Researcher: The target is a Por secretion system C-terminal sorting domain-containing protein from Reichenbachiella agariperforans, and the binder is an antibody Fv.

Target sequence: MTAEDGVTIQDWLVTVTVEAEEVLSTSEEVAWSFYPNPVHDILKVKSLKEVTVYVMDLNGHQVLSAQKGTALELDVSGLGQGVYLLIVQDDKRIVSHKIVKEN

Starting design: VH: QVQLQESGAEVMKPGASVKISCKATGYTFTDGSMEWVKQRPGHGLEWIGEIIPKKGRPYYNEKFKGKATFTADTSSNTAYMQLSSLTSEDSAVYYCAREKEDIFYWGQGTTLTVSS VL: DIELTQSPATLSVTPGDSVSLSCRASQSINRFLHWYQQKSHESPRLLIKYANTLASGIPSRFSGSGSGTDFTLSINSVETEDFGMYFCQQDGNRPYTFGGGTKLEIK

Computed backbone of the complex, before any changes:
């Protein structure tokens, strides 16, 4: 247990969740798709417009370098099993998606 | 120059198994995924599934679970699909295809005939 | 699974005619729909990606439109080399699925 132990991490997670919901514009016209979910090794992200994507853990830490493009293959094989957030940003909005990593 | 070379046509008896190969040249085999597609005469195309050669992880269309098995050999840059317990419904042309970004590269197809 | 329904099944035309081929998805797939041409004894050839983007090297007489569930491939002034099968395909969700095809044949 680090200095960012359960108490601090829990407070951060609550803050991130609230901000993600406030930033998320629930739009039926989200112009991207991602699969598989659950994912073992490679998460495919396809988008009509160029997007920037990255992956955060539930502690709010970015766990993959940001990638930009319209057809992305994210190598998540180095991530531990668990729940993560896929953050997708285009020129209009930032949207958070829950993904499940399985070994 | 990306090329996918499939193994030759096969004639098999019902109940047998067959292994179709797809040799990749002209690109880094571990970069991206390999798709498998079935086409029966007079029918459309059916996606069987894919394999990610870098990790060896297959993903199957539920319709083909138990029928198809994917493997990949990164030392020979070759993907394989085995079809088991063959029936006349398995008679078709089988394609491998590479998807990378906005470019799709198809093999030439392997004709499988299952006949008594 | 997302079903793609193509119509008509066969379209008989004279070179020079303009035609439209329909593909309808059973649920919304945004614009994650692609169009392929397949000539006899050949592998499929990509024509249109993401519903409306012309693939590299494809003549401009081909165009695509639509989003959501209804998609159209249009060919202005059909040429003799255009006869063959046309398929739509979606990759917005797994499993990937294909339409049943439209045969474009000479009248």
């Amino acid at each position: 247990m680090t200095a960012e132990d359960g108490v601090t991490i829990q407070d951060w997670l609550v803050t991130v969740t609230v901000e993600a919901e406030e930033v998320l514009s629930t739009s039926e016209e989200v112009a991207w798709s991602f699969y598989p979910n659950p994912v073992h090794d490679i998460l495919k992200v396809k988008s009509l417009k160029e997007v920037t994507v990255y992956v955060m853990d539930l502690n709010g830490h970015q766990v993959l370098s940001a990638q930009k493009g319209t057809a992305l293959e994210l190598d998540v094989s180095g991530l531990g099993q668990g729940v993560y957030l896929l953050i997708v940003q285009d020129d209009k909005r930032i949207v958070s998606h829950k993904i499940v990593k399985e070994n | 120059q990306v090329q996918l070379q499939e193994s030759g046509a096969e004639v098999m008896k019902p109940g047998a198994s067959v292994k179709i190969s797809c040799k990749a040249t002209g690109y880094t085999f571990t970069d991206g995924s390999m798709e498998w597609v079935k086409q029966r005469p007079g029918h459309g195309l059916e996606w069987i599934g894919e394999i990610i050669p870098k990790k060896g992880r297959p993903y199957y269309n539920e319709k083909f679970k138990g029928k198809a098995t994917f493997t990949a050999d990164t030392s020979s840059n070759t993907a394989y699909m085995q079809l088991s317990s063959l029936t006349s419904e398995d008679s078709a042309v089988y394609y491998c295809a590479r998807e990378k970004e906005d470019i799709f590269y198809w093999g030439q197809g392997t004709t499988l005939t299952v006949s008594s | 699974d997302i079903e793609l329904t193509q119509s008509p099944a066969t379209l008989s035309v004279t070179p020079g005619d303009s035609v439209s081929l329909s593909c309808r998805a059973s649920q919304s797939i945004n614009r994650f729909l692609h169009w392929y041409q397949q000539k006899s004894h050949e592998s499929p050839r990509l024509l249109i990606k993401y519903a409306n983007t012309l693939a590299s090297g494809i003549p401009s007489r081909f165009s695509g439109s639509g989003s959501g569930t209804d998609f159209t491939l249009s060919i202005n002034s059909v040429e003799t080399e255009d006869f063959g099968m046309y398929f739509c395909q979606q990759d917005g969700n797994r499993p990937y699925t294909f339409g049943g095809g439209t045969k474009l044949e000479i009248k």

How does it sit?

Modeller: Structures and outcomes here are all computed, not measured. Numbering is sequential along each chain; H: and L: mark the binder's heavy and light chains, and unprefixed residues are the target's. The light chain covers the strand carrying Trp32, Ser33 and Tyr35, along with the Leu48 loop. The heavy chain meets His40, Asp41 and Ile42. Between them, binder acids pair with the strand residues Lys44 and Lys46.

Researcher: Does the L:Phe32Leu variant bind more tightly than the start?

Modeller: No, predicted binding is weaker. In CDR-L1, the ring lies against Ala31, Trp32, Ser33, Lys46, Ser47 and Leu48. Leucine yields no reliable pose, probably because it cannot span that broad patch.

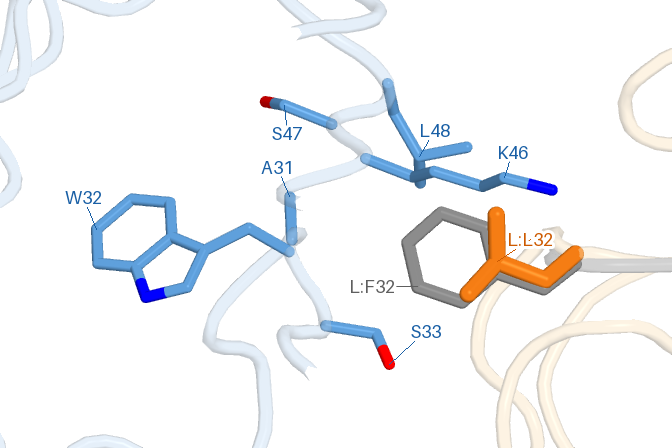
L:Phe32Leu overlaid on the earlier pose near Trp32, Lys46 and Leu48, with the old side chain gray, the new orange and target residues blue. The close-ups each come from a single predicted structure, whose polar contacts are dashed; the discussion ignores those that don't recur across predictions.

Researcher: What do H:Lys55Gln and L:Asn30Trp together do to affinity?

Modeller: They are predicted to lower it. H:Lys55 in CDR-H2 touches Asp41 and hydrogen-bonds to Ser77, while L:Asn30 in CDR-L1 bonds to Val30's backbone. The variant's placement is uncertain, and neither mutation can be blamed alone.

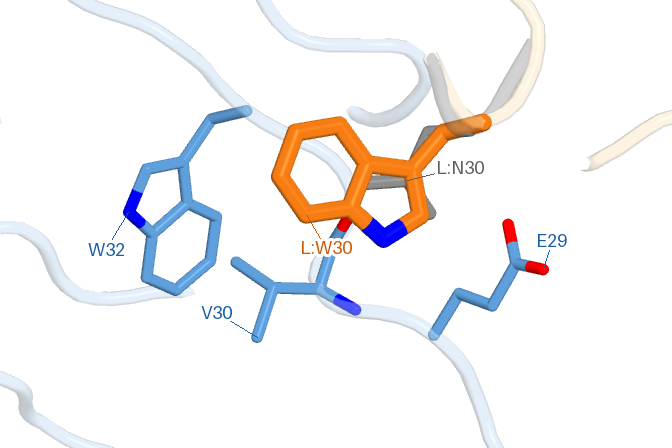
L:Asn30Trp beside Glu29, Val30 and Trp32.

Researcher: What's the verdict on L:Asn30Gly?

Modeller: Unfavorable: weaker modelled binding, with no trustworthy pose. Glycine has no side chain to reach Val30 and may also loosen the loop.

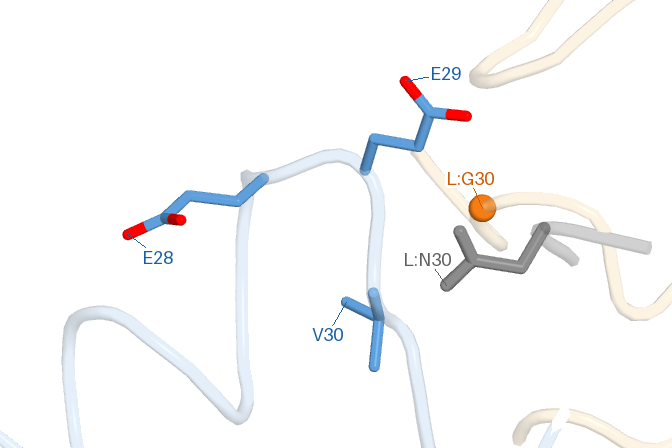
L:Asn30Gly beside Glu28, Glu29 and Val30.

Researcher: Does H:Glu50Arg tighten binding?

Modeller: No, it is predicted to weaken it. This CDR-H2 glutamate forms a salt bridge with Lys44. Arginine leaves the docking unresolved, plausibly because it brings a bulky positive group toward that lysine.

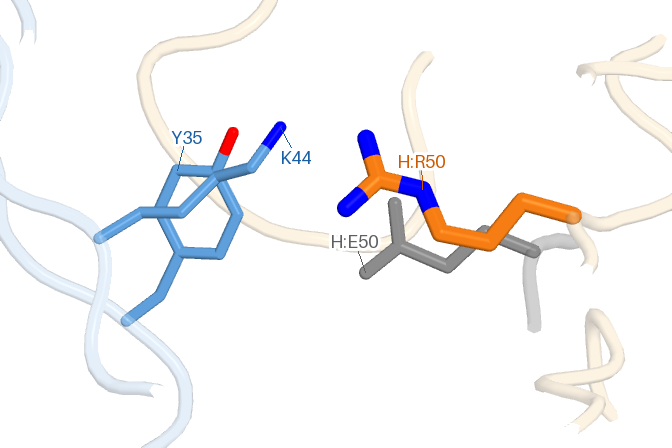
H:Glu50Arg near Tyr35 and Lys44.

Researcher: What does L:Gly92Leu do to affinity?

Modeller: It raises predicted affinity, and this variant becomes the running best. The CDR-L3 backbone keeps its hydrogen bond to Ser33, and leucine now rests against that residue. L:Asn93 gains contact with Tyr35, although L:Phe32 loses Trp32 and L:Asp91 loses its backbone bond to Tyr35. The added surface may outweigh those losses.

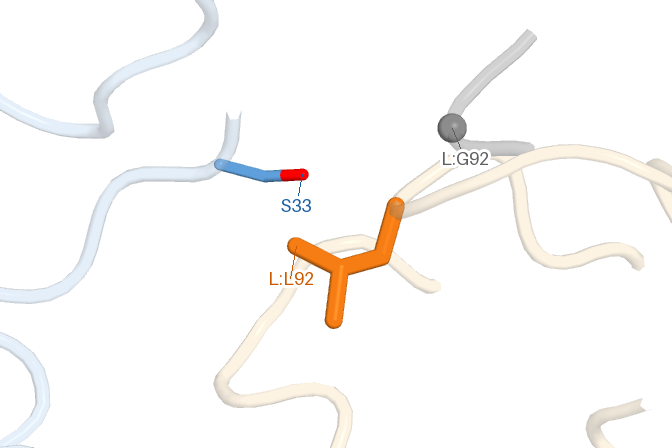
L:Gly92Leu beside Ser33.

Researcher: What's the verdict on L:Arg31Leu with L:Tyr50Pro?

Modeller: Strongly unfavorable: much weaker predicted binding. The original residues, in CDR-L1 and CDR-L2, both lean on Leu48, and no dependable pose emerges without them. Proline could distort its loop, but the two effects are not separated.

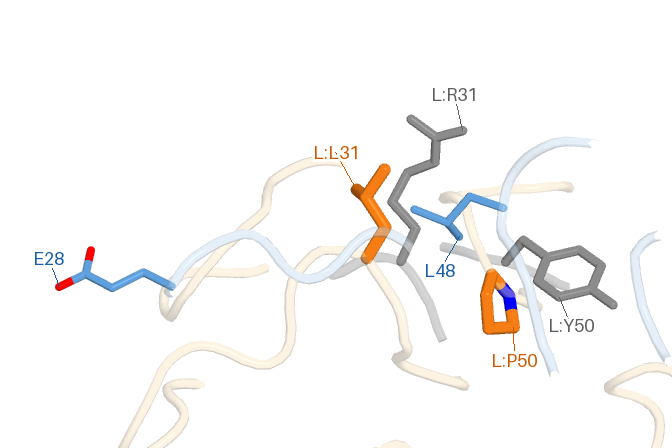
L:Arg31Leu and L:Tyr50Pro near Glu28 and Leu48.

Researcher: Does H:Ser33Val bind more tightly than the running best?

Modeller: Yes, in the prediction, so it is carried forward. This CDR-H1 position trades a hydrogen bond to Lys44 for nonpolar contact with Ile42 and Lys44. Salt bridges appear from H:Glu35 to Lys44 and from H:Arg98 to Glu73, and H:Ile52 reaches Asp41, while H:Lys55 loses Ile42, Asp75 and Ser77. Valine seems to reseat the heavy chain.

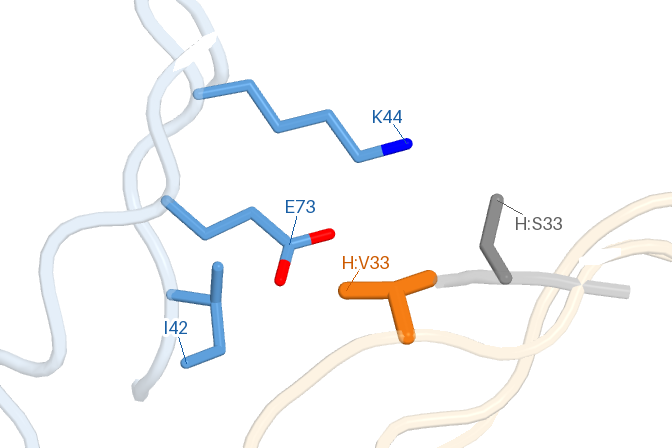
H:Ser33Val with Ile42, Lys44 and Glu73.

Researcher: How does H:Arg98Lys affect affinity?

Modeller: Computed affinity rises, making this the running best. Both residues form a salt bridge from CDR-H3 to Glu73, so the contacts don't explain the gain.

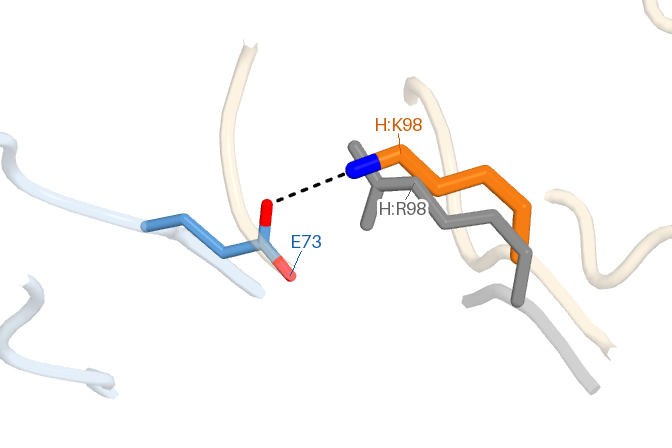
H:Arg98Lys beside Glu73.

Researcher: What's the verdict on L:Tyr50Glu?

Modeller: Very unfavorable: predicted binding falls sharply. The tyrosine covers Ser47, Leu48 and Thr70 and hydrogen-bonds to Thr70's backbone. Glutamate gives no credible pose, and a charged group is probably a poor substitute for a ring on this uncharged patch.

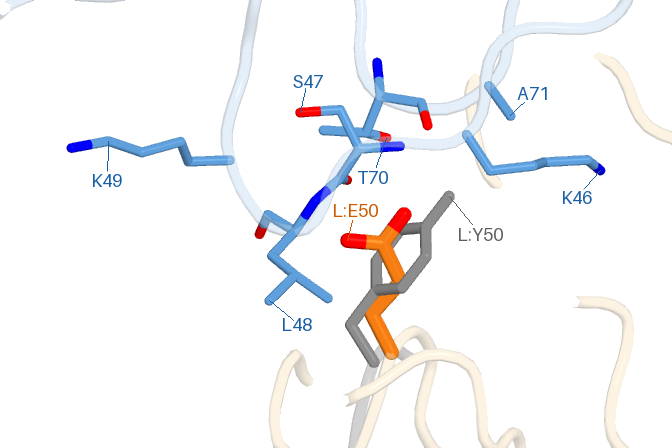
L:Tyr50Glu overlaid on the earlier pose near Ser47, Leu48 and Thr70.

Researcher: Does H:Glu35Gln bind more tightly?

Modeller: No, modelled binding is far weaker. Glutamine keeps roughly the shape of this CDR-H1 residue but cannot form its salt bridge with Lys44. The pose becomes uncertain, suggesting that the charge itself matters.

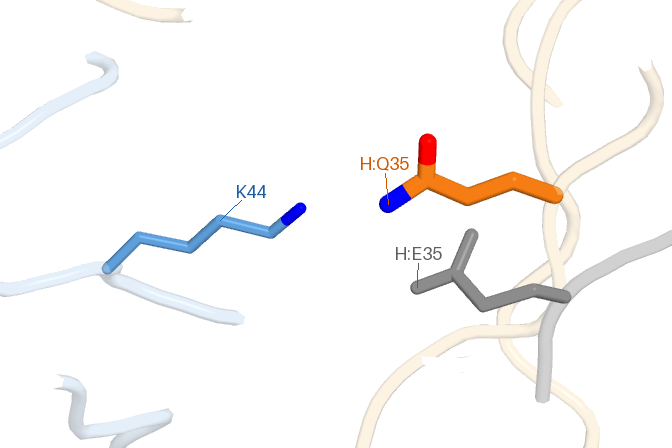
H:Glu35Gln beside Lys44.

Researcher: What does L:Arg94Ser do to affinity?

Modeller: It lowers predicted affinity. In CDR-L3, arginine lies along Tyr35 and Pro36, whereas serine reaches only Tyr35. H:Tyr59 gains a hydrogen bond to Asp41, but L:Tyr96 loses its bond to Tyr35, other contacts slip, and H:Glu35 sits near the like-charged Glu73. The long side chain may steady this edge.

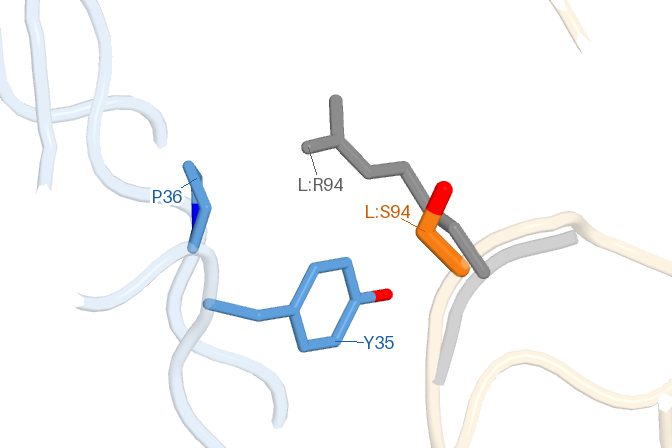
L:Arg94Ser with Tyr35 and Pro36.

Researcher: What's the verdict on L:Asp91Tyr?

Modeller: Heavily unfavorable: far weaker computed binding, without a settled pose. This CDR-L3 aspartate forms a salt bridge with Lys46, and its backbone again bonds to Tyr35. Tyrosine removes the charge and likely crowds the site.

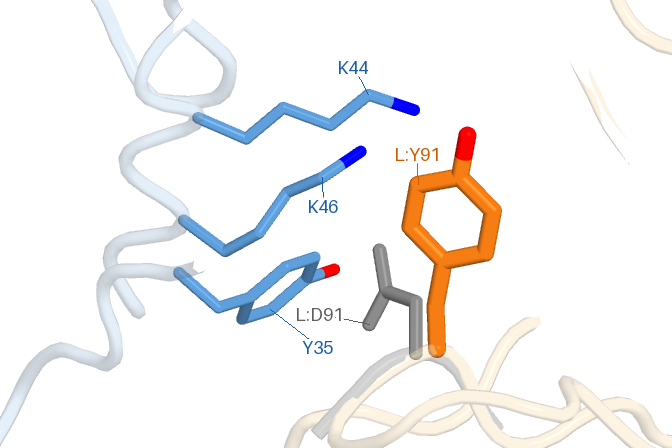
L:Asp91Tyr overlaid on the earlier pose near Tyr35, Lys44 and Lys46.

Researcher: Do H:Ile52Tyr and L:Arg31Gly together tighten binding?

Modeller: Yes, predicted binding is tighter, and both join the running best. In CDR-H2, tyrosine keeps isoleucine's contacts with Asp41 and Ile42 and adds a hydrogen bond to Asp75. Glycine only grazes Leu48, where arginine rested, and H:Val33 loses Lys44. The new bond is a plausible reason, but neither mutation is isolated.

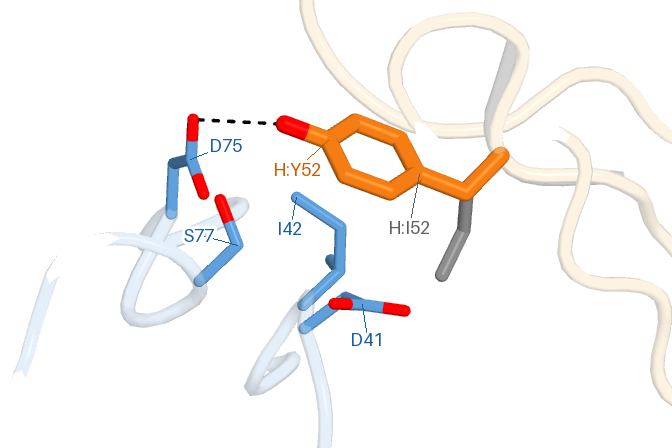
H:Ile52Tyr with Asp41, Ile42, Asp75 and Ser77.

Researcher: What does H:Glu50Val do to affinity?

Modeller: Nothing meaningful; predicted affinity holds steady, so the running best keeps glutamate. Valine gives up the Lys44 bridge and makes no lasting target contact. H:Tyr52 gains contacts with Asp75 and Ser77, while H:Lys55 and H:Arg57 lose some of theirs. With H:Glu35 now also pairing with Lys44, a neutral residue here seems tolerable.

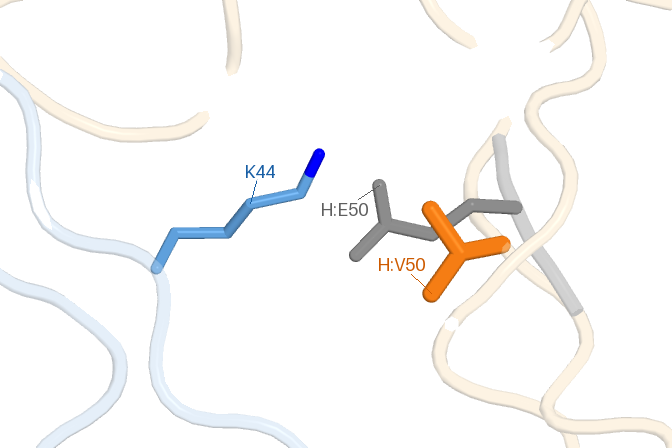
H:Glu50Val near Lys44.

Researcher: What's the verdict on H:Glu99Arg with L:Gly31Ser?

Modeller: Strongly unfavorable: much weaker modelled binding. In CDR-H3, the salt bridge with Lys46 gives way to an arginine touching Ala71. H:Asp102 loses its bond to Ala71's backbone, and H:Glu35 approaches Glu73. Serine restores contact with Leu48, so the charge reversal is the likelier cause, though that remains an inference.

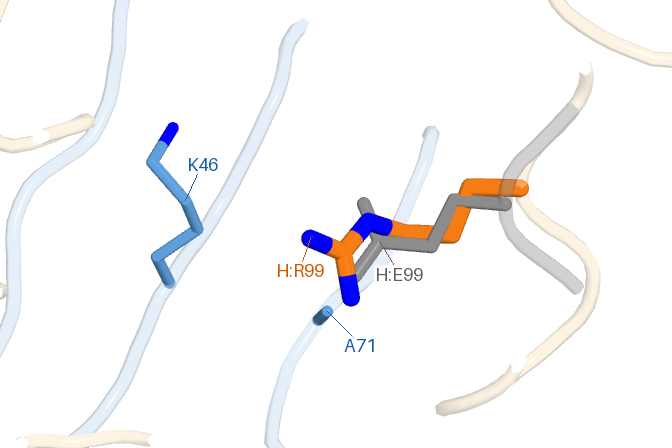
H:Glu99Arg with Lys46 and Ala71.

Researcher: Does L:Tyr50Ile with L:Tyr96Asn bind more tightly?

Modeller: No, weaker binding is expected. Isoleucine keeps Leu48 but loses Ser47 and Thr70. In CDR-L3, asparagine still hydrogen-bonds to Tyr35, but lacks the tyrosine's snug fit against it and its bond to Lys44. L:Phe32 picks up Ser47, apparently too little compensation. Either mutation could be responsible.

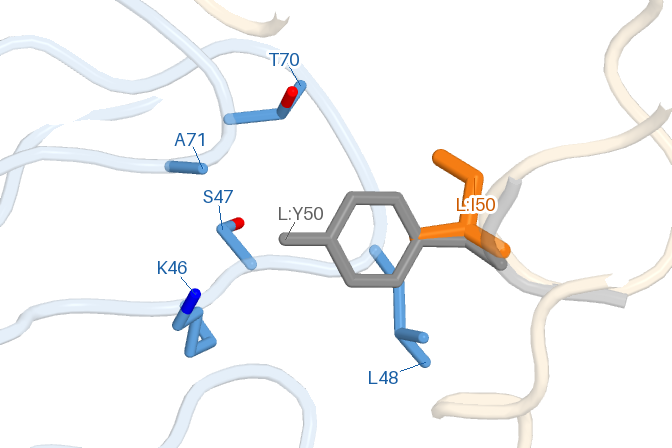
L:Tyr50Ile with Ser47, Leu48 and Thr70.

Researcher: What do H:Arg57Lys and L:Phe32Leu do to affinity?

Modeller: Together they lower predicted affinity. In CDR-H2, lysine keeps arginine's contact with His40 but loses the Asp41 salt bridge, and H:Lys55 also leaves Asp41. Leucine retains Ser33 and Lys46 but misses Ala31, Trp32 and Leu48. That fits its earlier result alone, though the lysine's share is unknown.

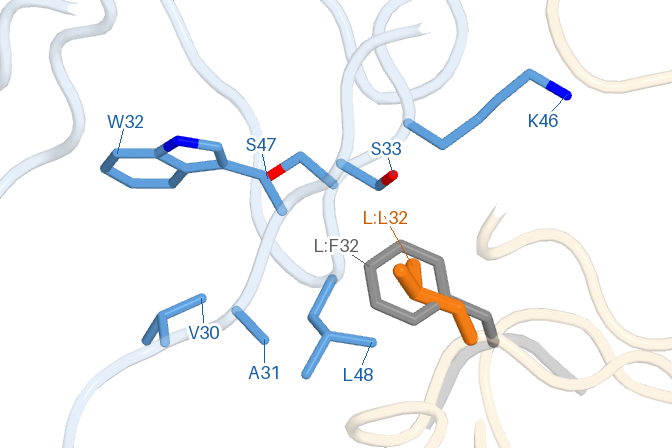
L:Phe32Leu with Ala31, Trp32, Ser33, Lys46 and Leu48.

Researcher: Which design is best overall?

Modeller: The one carrying H:Ser33Val, H:Ile52Tyr, H:Arg98Lys, L:Arg31Gly and L:Gly92Leu. It is predicted to bind far better than the start, with a confidently modelled interface.

Final design: VH: QVQLQESGAEVMKPGASVKISCKATGYTFTDGVMEWVKQRPGHGLEWIGEIYPKKGRPYYNEKFKGKATFTADTSSNTAYMQLSSLTSEDSAVYYCAKEKEDIFYWGQGTTLTVSS VL: DIELTQSPATLSVTPGDSVSLSCRASQSINGFLHWYQQKSHESPRLLIKYANTLASGIPSRFSGSGSGTDFTLSINSVETEDFGMYFCQQDLNRPYTFGGGTKLEIK

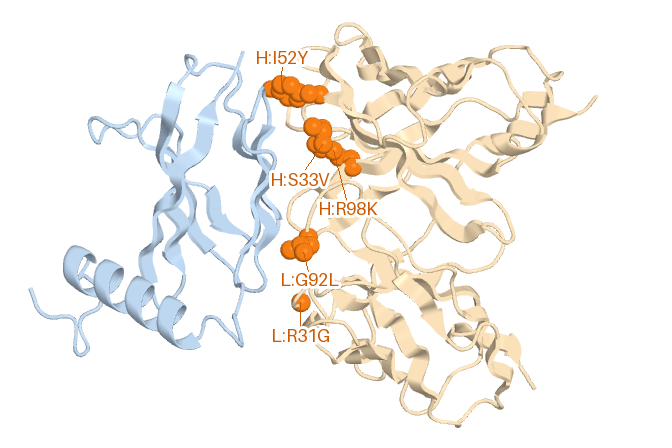
The final complex, with the target pale blue, the binder pale orange and side chains that differ from the start as orange spheres.

Researcher: What does this target want from a binder?

Modeller: The predictions favor acids facing its lysines: H:Glu35 for Lys44, and L:Asp91 and probably H:Glu99 for Lys46. They favor a positive residue at H:98 for Glu73, lysine over arginine, and possibly arginine at H:57 for Asp41.

They also favor aromatic rings at L:32 and L:50 around Leu48, a long side chain at L:94 over Tyr35 and Pro36, asparagine at L:30, and hydrophobic residues at H:33 and L:92. Tyrosines at H:52 and L:96 look useful, though each was changed only in a pair.

They argue against shrinking the rings, putting an acid at L:50, neutralizing H:35 or L:91, and pointing positive charge at either lysine. Not every salt bridge is essential: H:50 can turn neutral at little predicted cost in a design where H:Glu35 holds Lys44.